# Substitutions in an antibody Fv modelled against Protocadherin-16

Target, a cadherin domain of human Protocadherin-16: QAGSLDLQIDEEQPAGTLIGDISAGLPAGTAAPLMYFISAQEGSGVGTDLAIDEHSGVVRTARVLDREQRDRYRFTAVTPDGATVEVTVRVADINDHAPAF

Starting Fv, heavy and light variable domains: VH: EVQLVQSGAEVKKPGASVKVSCKASGYTFTKYFIHWVRQAPGQGLEWIGGILPRINAEKYRQKFQGRVTMTADTSTSTVYMELSSLRSEDTAVYYCARLNVHYRGRYQKVFFDVWGQGTLVTVSS VL: DVQVTQSPSSLSASVGDRVTITCRSSQSNLDDKYEPYASWYLHKPGKAPQLLIYETSTRASGVPDRFSGSGSGTDFTLTISSLQPEDFATYYCMQVIQALWTFGQGTKVEIK

The predicted pose of the binder on its target:
Amino acid sequence: QAGSLDLQIDEEQPAGTLIGDISAGLPAGTAAPLMYFISAQEGSGVGTDLAIDEHSGVVRTARVLDREQRDRYRFTAVTPDGATVEVTVRVADINDHAPAF
Amino acid sequence: EVQLVQSGAEVKKPGASVKVSCKASGYTFTKYFIHWVRQAPGQGLEWIGGILPRINAEKYRQKFQGRVTMTADTSTSTVYMELSSLRSEDTAVYYCARLNVHYRGRYQKVFFDVWGQGTLVTVSS
Amino acid sequence: DVQVTQSPSSLSASVGDRVTITCRSSQSNLDDKYEPYASWYLHKPGKAPQLLIYETSTRASGVPDRFSGSGSGTDFTLTISSLQPEDFATYYCMQVIQALWTFGQGTKVEIK
Repeated sequence: QAGSLDLQIDEEQPAGTLIGDISAGLPAGTAAPLMYFISAQEGSGVGTDLAIDEHSGVVRTARVLDREQRDRYRFTAVTPDGATVEVTVRVADINDHAPAF
Repeated sequence: EVQLVQSGAEVKKPGASVKVSCKASGYTFTKYFIHWVRQAPGQGLEWIGGILPRINAEKYRQKFQGRVTMTADTSTSTVYMELSSLRSEDTAVYYCARLNVHYRGRYQKVFFDVWGQGTLVTVSS
Repeated sequence: DVQVTQSPSSLSASVGDRVTITCRSSQSNLDDKYEPYASWYLHKPGKAPQLLIYETSTRASGVPDRFSGSGSGTDFTLTISSLQPEDFATYYCMQVIQALWTFGQGTKVEIK
């Protein structure tokens, strides 16, 4: 059983900036999991650049993110009963929100 | 019948590593987390961490972070726990246990329903 | 830092006695994702721990009726209504608090 979740955060936000909540990737009506286990590839930057609260599922920046260094993060969140949410965090260029004509 | 069968006792010197195995049978190996718990002489049970074999999702208690690694081999239905930089206080019986999850209304309740027989690891100079 | 404390740490009792062991956490969790509960395990020297009670009060398969559990909030209790010779062991409660599996320090029950 697998869900997916796409999150976005602008680059250059302070550490501690809210990105999202893993529970949004679970099927509607799913009982709230007790916690999440986080699986990410070594070198992906997830453990260094993101702060994931394993109890609540809240995802925040752990440092100021630089889109030119890394424009996305991927990890899998796993509930105690083995359900999964594939999470992608995309780092947006600040100029993406104000297109130039 | 659900069973967890662990590898035999180990004697190690300080600074070495130990790798303990836990072979599962009687259930869908990849669906359940396996956790590790130890008991040092004269002490209580201490949780170390756990792993879900299907996707190698893992969590360790902070005091073991950097010294413990858990892996799974789905072809043999076996979980391994490796503890490095051994110290005398790591002398203990190490148990694997299967995590089960029940629901009461909208709340999850977790518990260890099946345990391995234990593996004595002795660290002595 | 969350602690789970059992009381008493040890006791000595006769066959047929009622034994009561308590388990108290140092914190309650007011998060709506969390309803406090405990599980209880029996552990004898040289043997694997054995699940006795889960979800505070539910006996595991094959566990005799003399074992019962109760409690709520931060306080949980294991009761053995009529102690038998095979019940000498150390008993542990366990709670999961802030994503950590936390065992009580154990209660050793010695039978005369």

The site combines a largely nonpolar strand surface, centred on target F37 and V78, with loops carrying target A31 to M35, E54 to S56, and P80 and D81. In the starting design, the heavy chain covers the strand surface and reaches target D81 through CDR-H3, while the light chain lies against target L34, M35 and H55.

All structures and effects on binding are computed, and none is measured. Residues are numbered sequentially along each chain. Each round is compared with the reference, the best design up to that point.

## Round 1: heavy L52→V and light V96→T

These substitutions sharply reduce predicted affinity. In the reference, heavy L52 grazes target V78 and G82, and light V96 rests on target L34. The variant cannot be placed reliably. A shorter side chain at the first position or a hydroxyl at the second may weaken nonpolar packing, but their effects cannot be separated.

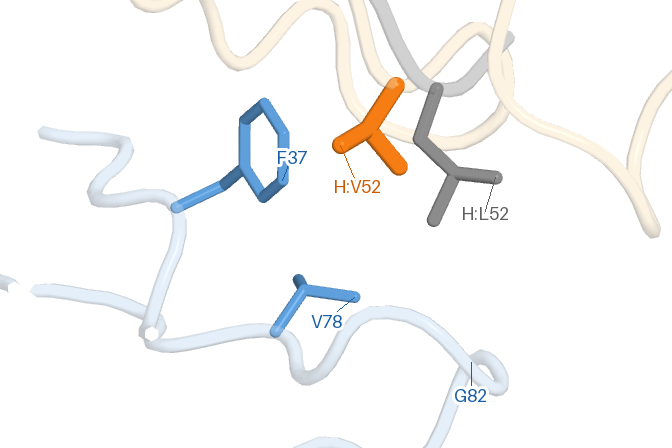
Heavy L52→V near target F37, V78 and G82, with the old side chain in gray, the new one in orange and target residues in blue. Dashes in these pictures mark polar contacts in a single prediction; some don't hold up in repeat predictions, and the text doesn't count them.

## Round 2: heavy I55→L and light N29→L

Predicted binding is much worse with this pair. Heavy I55 originally packs against target V78, and light N29 lies at the edge of target H55. The substitutions shift the branching of one side chain and remove the amide of the other. Without a dependable model of the complex, neither can be singled out.

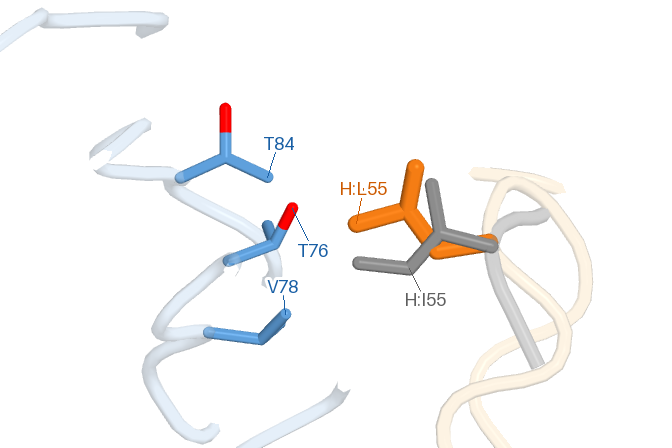
Heavy I55→L with target T76, V78 and T84.

## Round 3: heavy L99→Y and light Y37→S

Against this variant, the reference holds a large predicted advantage. Heavy L99 and light Y37 make only marginal contact, with target P80 and L34 respectively, and the variant's binding mode is uncertain. Adding a ring to CDR-H3 or removing one from CDR-L1 could disturb how these loops pack.

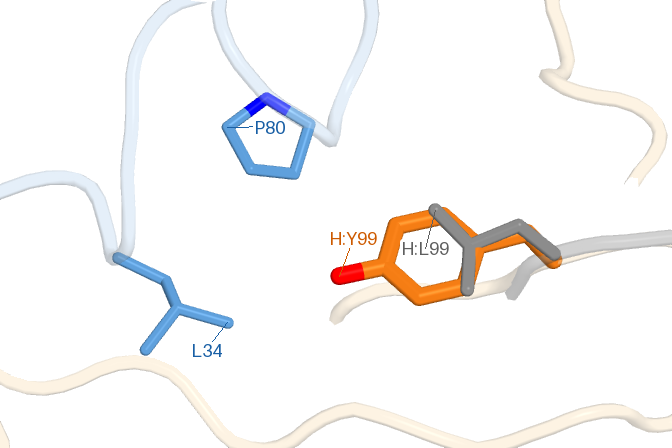
Heavy L99→Y with target L34 and P80.

## Round 4: light Q98→Y

The Fv with light Q98→Y is predicted to outbind the reference. The CDR-L3 glutamine only brushes target H55, whereas tyrosine packs against it. An aromatic ring probably offers the histidine a broader, more rigid surface than a flexible amide does. This variant becomes the reference.

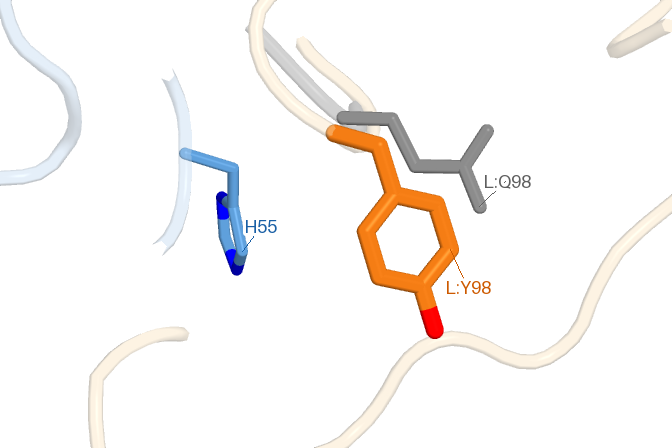
Light Q98→Y with target H55.

## Round 5: light Y34→R and light Y98→I

The computed effect of this pair is unfavorable. Both tyrosines contact target H55 in the reference, and light Y34 also covers target L34. No trustworthy pose emerges for the variant. Loss of aromatic packing around the histidine is a plausible cause, and both tyrosines are retained.

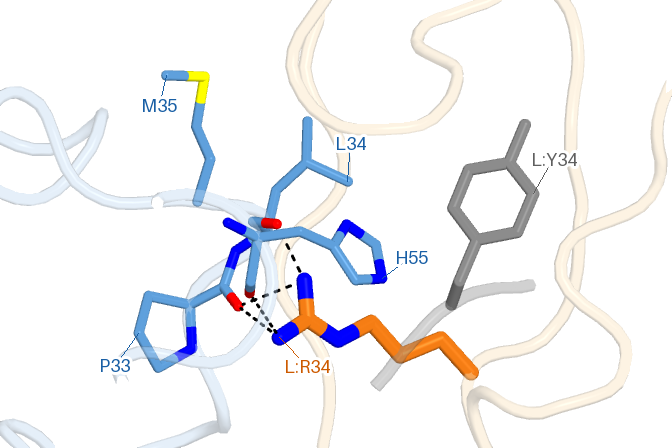
Light Y34→R with target P33, L34, M35 and H55.

## Round 6: heavy E58→T

After heavy E58→T, affinity is expected to stay about level with the reference. Glutamate and threonine both sit at the limit of contact with target I38, suggesting that the charge at this CDR-H2 position contributes little. The substitution is not carried forward.

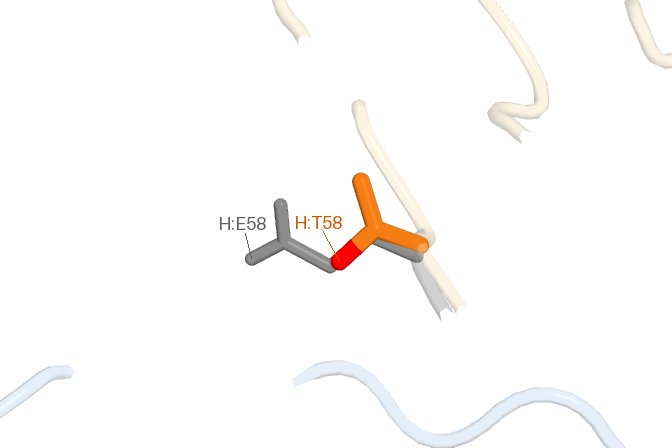
Heavy E58→T, with no target residue close enough to be drawn.

## Round 7: light V96→K

Light V96→K greatly reduces predicted affinity. The valine meets target L34 in the reference, while the lysine variant has no well-defined placement. A long, charged side chain probably fits poorly against this leucine. A preference for a nonpolar residue would also agree with round 1, although threonine is not tested alone.

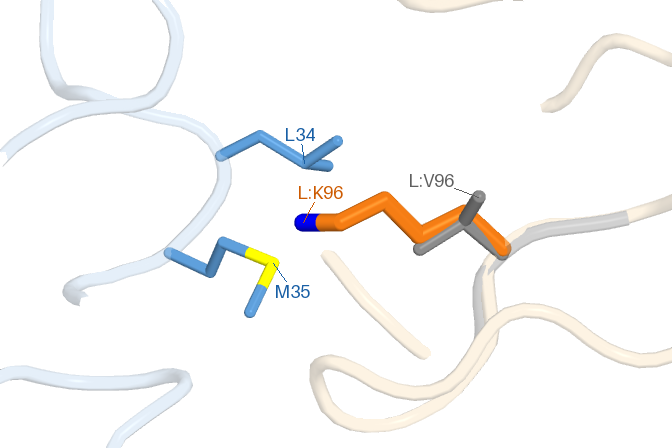
Light V96→K laid onto the reference pose, with target L34 and M35.

## Round 8: heavy V101→K and light A99→T

Modelled binding worsens markedly with these substitutions. In the reference, heavy V101 sits against target P80 and D81, and light A99 against target M35, E54 and H55. Lysine could in principle pair with the aspartate, but the variant yields no reliable complex to support this. Either larger side chain may crowd its site.

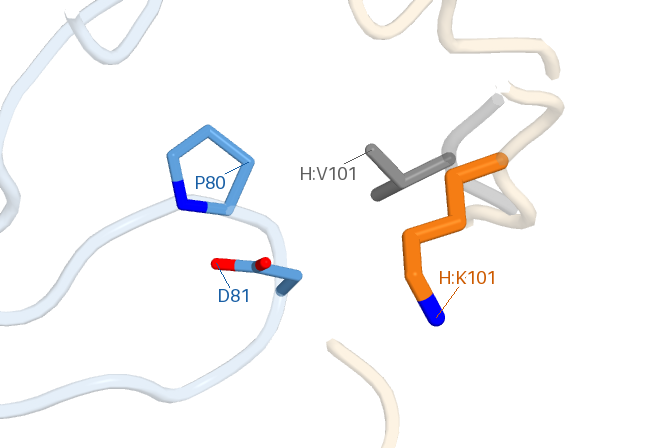
Heavy V101→K laid onto the reference pose, with target P80 and D81.

## Round 9: heavy N56→Y and heavy H102→S

The predicted advantage goes to the variant by a wide margin. Direct contacts do not explain it: heavy position 56 only skims target S39 before and after, and heavy position 102 has no persistent target contact.

Elsewhere, heavy I55 gains packing with target T84, heavy R106 forms a backbone-to-backbone hydrogen bond with target A32, and heavy Y107 settles against the same alanine. Heavy Q108 loses its hydrogen bond to the target L34 backbone and its contact with target P80. The substitutions may therefore act through loop shape, and both enter the reference.

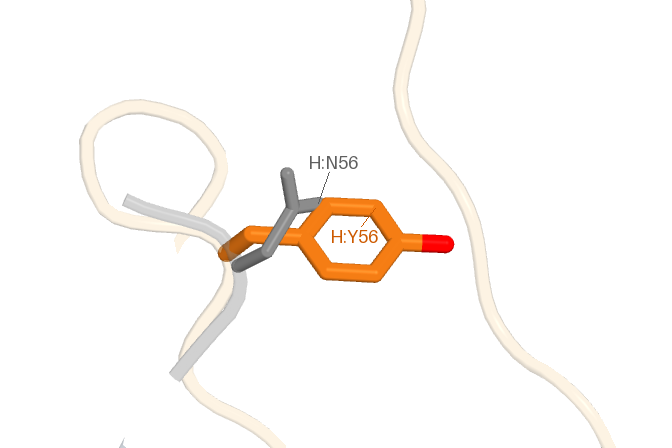
Heavy N56→Y, with no target residue within drawing distance.

## Round 10: heavy L99→Y

The Fv with heavy L99→Y falls far below the reference in predicted binding. Where leucine hardly reaches target P80, tyrosine packs against target F37 and P80 and hydrogen-bonds to the proline backbone. Heavy Q108 also gains contacts with target P80 and D81, while heavy I55 leaves target T84.

The added contacts do not account for the loss, which may reflect strain from fitting the ring. The same substitution could have contributed in round 3.

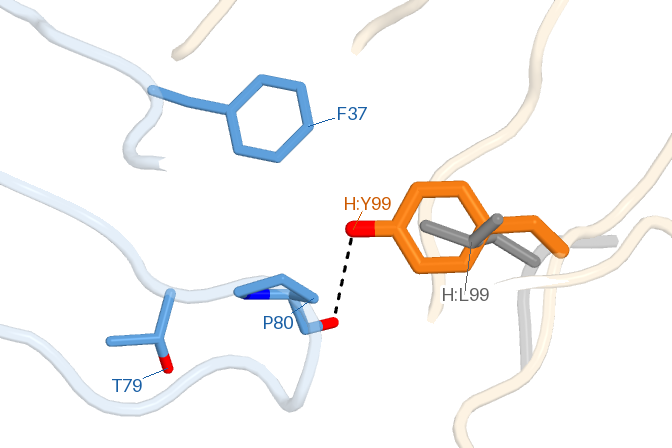
Heavy L99→Y with target F37, T79 and P80.

## Round 11: heavy I55→W and heavy Q108→L

This pair has an unfavorable computed effect. Tryptophan keeps the contact with target T84 and adds target V78. Leucine preserves the backbone-to-backbone hydrogen bond with target A32, but loses packing there and the hydrogen bond to the target A31 backbone. The missing glutamine amide may matter, though the bulk of tryptophan could also be responsible.

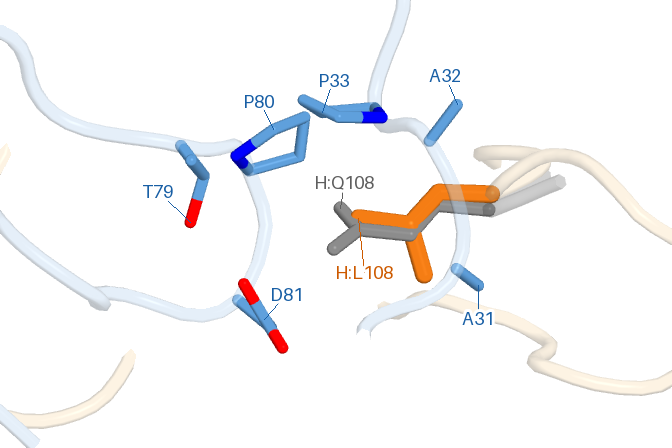
Heavy Q108→L with target A31, A32, P33, T79, P80 and D81.

## Round 12: heavy L52→F and heavy Y103→H

After these substitutions, the Fv is expected to gain affinity. Phenylalanine packs against target V78 and G82, which leucine scarcely reaches. Histidine keeps the tyrosine's contacts with target A31 and D81, including the hydrogen bond to the aspartate.

Heavy L99 and V110 gain packing with target P80 and M35, respectively. Heavy R54 loses its hydrogen bond to the target G82 backbone, heavy I55 leaves target T84, and light A99 leaves target E54. Fuller coverage of the nonpolar strand surface is a plausible explanation, but neither substitution is isolated. Both are carried forward.

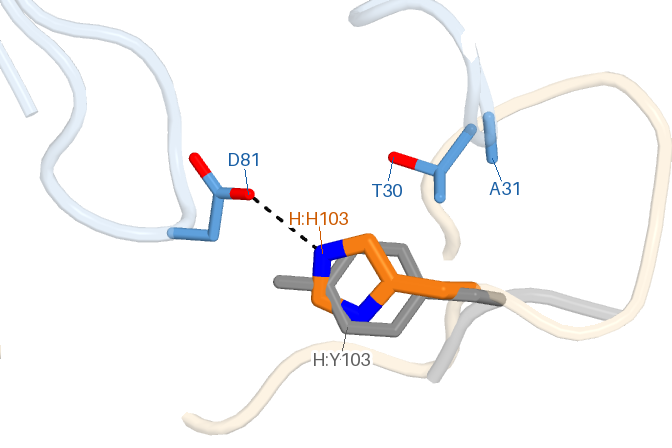
Heavy Y103→H with target T30, A31 and D81.

## Round 13: heavy G105→I

Heavy G105→I reduces predicted affinity. Both residues remain at the fringe of target A31, but nearby CDR-H3 packing is lost: heavy H103 with target A31, heavy Y107 with target L34, and heavy V110 with target M35. New contacts from heavy H35, light V96 and light A99 apparently do not compensate. Glycine may permit a loop conformation that a β-branched residue resists.

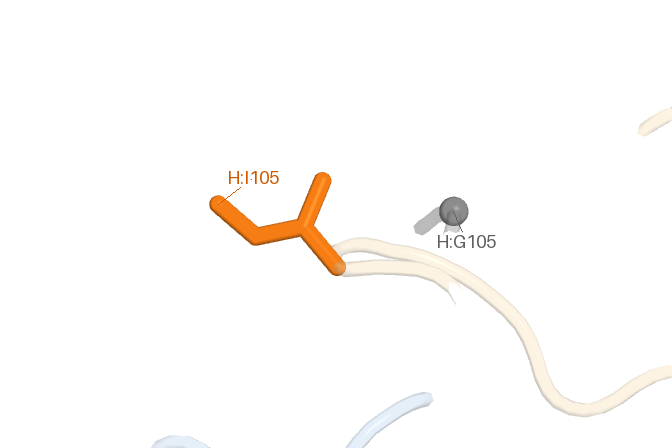
Heavy G105→I, with no target residue near enough to show.

## Round 14: heavy I55→V

Predicted binding holds roughly steady with heavy I55→V. The isoleucine's packing against target T76 gives way to a hydrogen bond from the valine backbone to target S39. Heavy Y56 loses its own backbone bond to that serine, and heavy Q108 gains a hydrogen bond to the target D81 backbone. These exchanges appear to balance, and the reference keeps isoleucine.

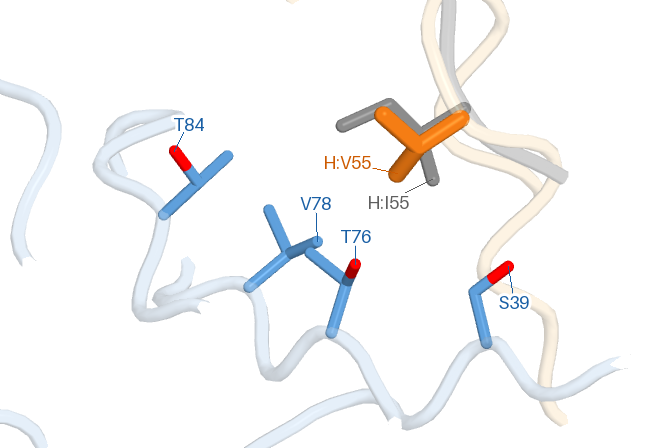
Heavy I55→V with target S39, T76, V78 and T84.

## Round 15: heavy A57→L and heavy Y107→R

The computed comparison strongly favors the reference. Leucine adds target S39 to the alanine's contacts with target F37 and V78. Arginine retains packing with target A32 and L34 and hydrogen-bonds to the target P33 backbone.

Packing also increases around target L34 and M35, but heavy Y56 loses its bond to target S39, and heavy H103 and Q108 lose packing with target A31 and D81, respectively. Leucine may displace CDR-H2, or arginine may suit its nonpolar surroundings poorly. The contacts do not decide between these.

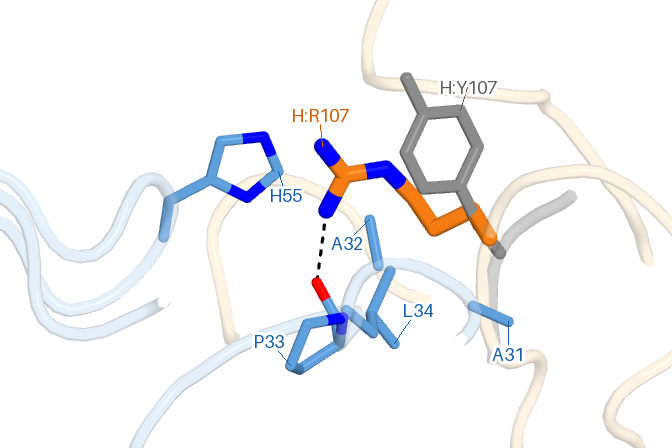
Heavy Y107→R with target A31, A32, P33, L34 and H55.

## Round 16: light A99→K

The Fv with light A99→K approximately matches the reference in predicted binding. Alanine lightly touches target M35, whereas lysine packs against target M35 and E54 and forms a salt bridge with the glutamate. Meanwhile, light K33 loses its salt bridge to target D21, and heavy V110 leaves target M35. Gains and losses seem to cancel, and alanine is retained.

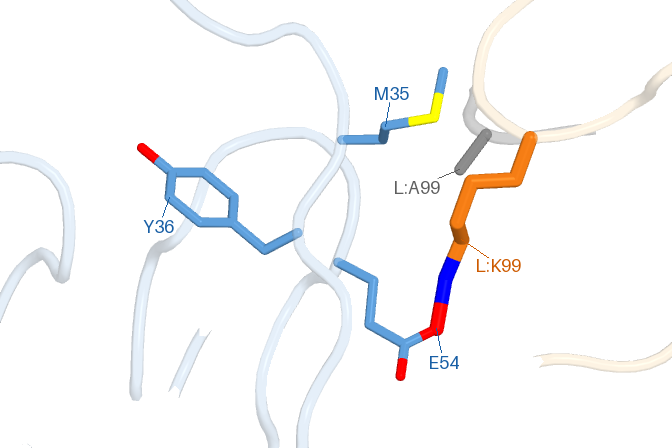
Light A99→K with target M35, Y36 and E54.

## Final design and target preferences

The best design is the round 12 variant, which carries heavy L52→F, N56→Y, H102→S and Y103→H together with light Q98→Y. It is predicted to bind far better than the starting Fv, and its interface is modelled with confidence.

Final Fv: VH: EVQLVQSGAEVKKPGASVKVSCKASGYTFTKYFIHWVRQAPGQGLEWIGGIFPRIYAEKYRQKFQGRVTMTADTSTSTVYMELSSLRSEDTAVYYCARLNVSHRGRYQKVFFDVWGQGTLVTVSS VL: DVQVTQSPSSLSASVGDRVTITCRSSQSNLDDKYEPYASWYLHKPGKAPQLLIYETSTRASGVPDRFSGSGSGTDFTLTISSLQPEDFATYYCMQVIYALWTFGQGTKVEIK

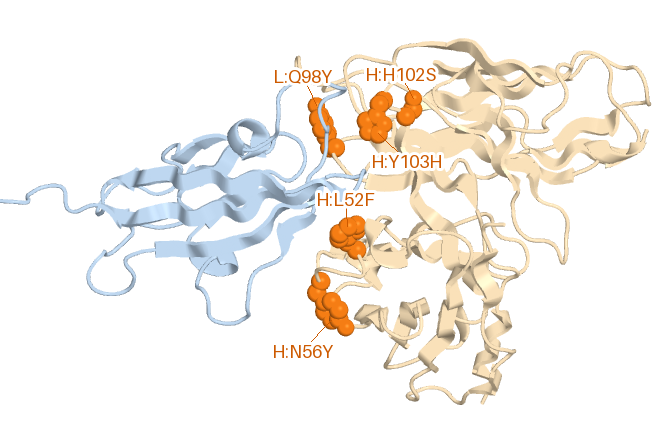
The final complex, with the target in pale blue, the Fv in pale orange and side chains that differ from the start as orange spheres.

The predictions favor aromatic and compact nonpolar side chains over target F37, V78 and P80. Heavy F33, heavy F52 and light W101 supply the rings, with heavy A57, L99, V101 and V110 packed around them. At target H55, they favor tyrosine at light 98, the only gain traced to a single substitution, alongside a hydrogen bond from light D31.

The favored design also makes polar contacts with the target loops. Heavy H103 and Q108 hydrogen-bond to target D81, and heavy R106 and Q108 engage the backbone around target A32. Heavy K59 and light K33 form salt bridges with target E54 and D21, respectively. Glycine at heavy 105 and the pairing of heavy Y56 with S102 are preferred, possibly for loop shape.

The predictions argue against tyrosine at heavy 99, isoleucine at heavy 105 and lysine at light 96, each unfavorable on its own. Paired substitutions suggest, less directly, avoiding enlargement of heavy A57 or V101 and loss of the heavy Q108 amide. Valine at heavy 55, threonine at heavy 58 and lysine at light 99 are tolerated. Overall, the predictions favor side chains that fill available space while preserving the fit of the surrounding loops.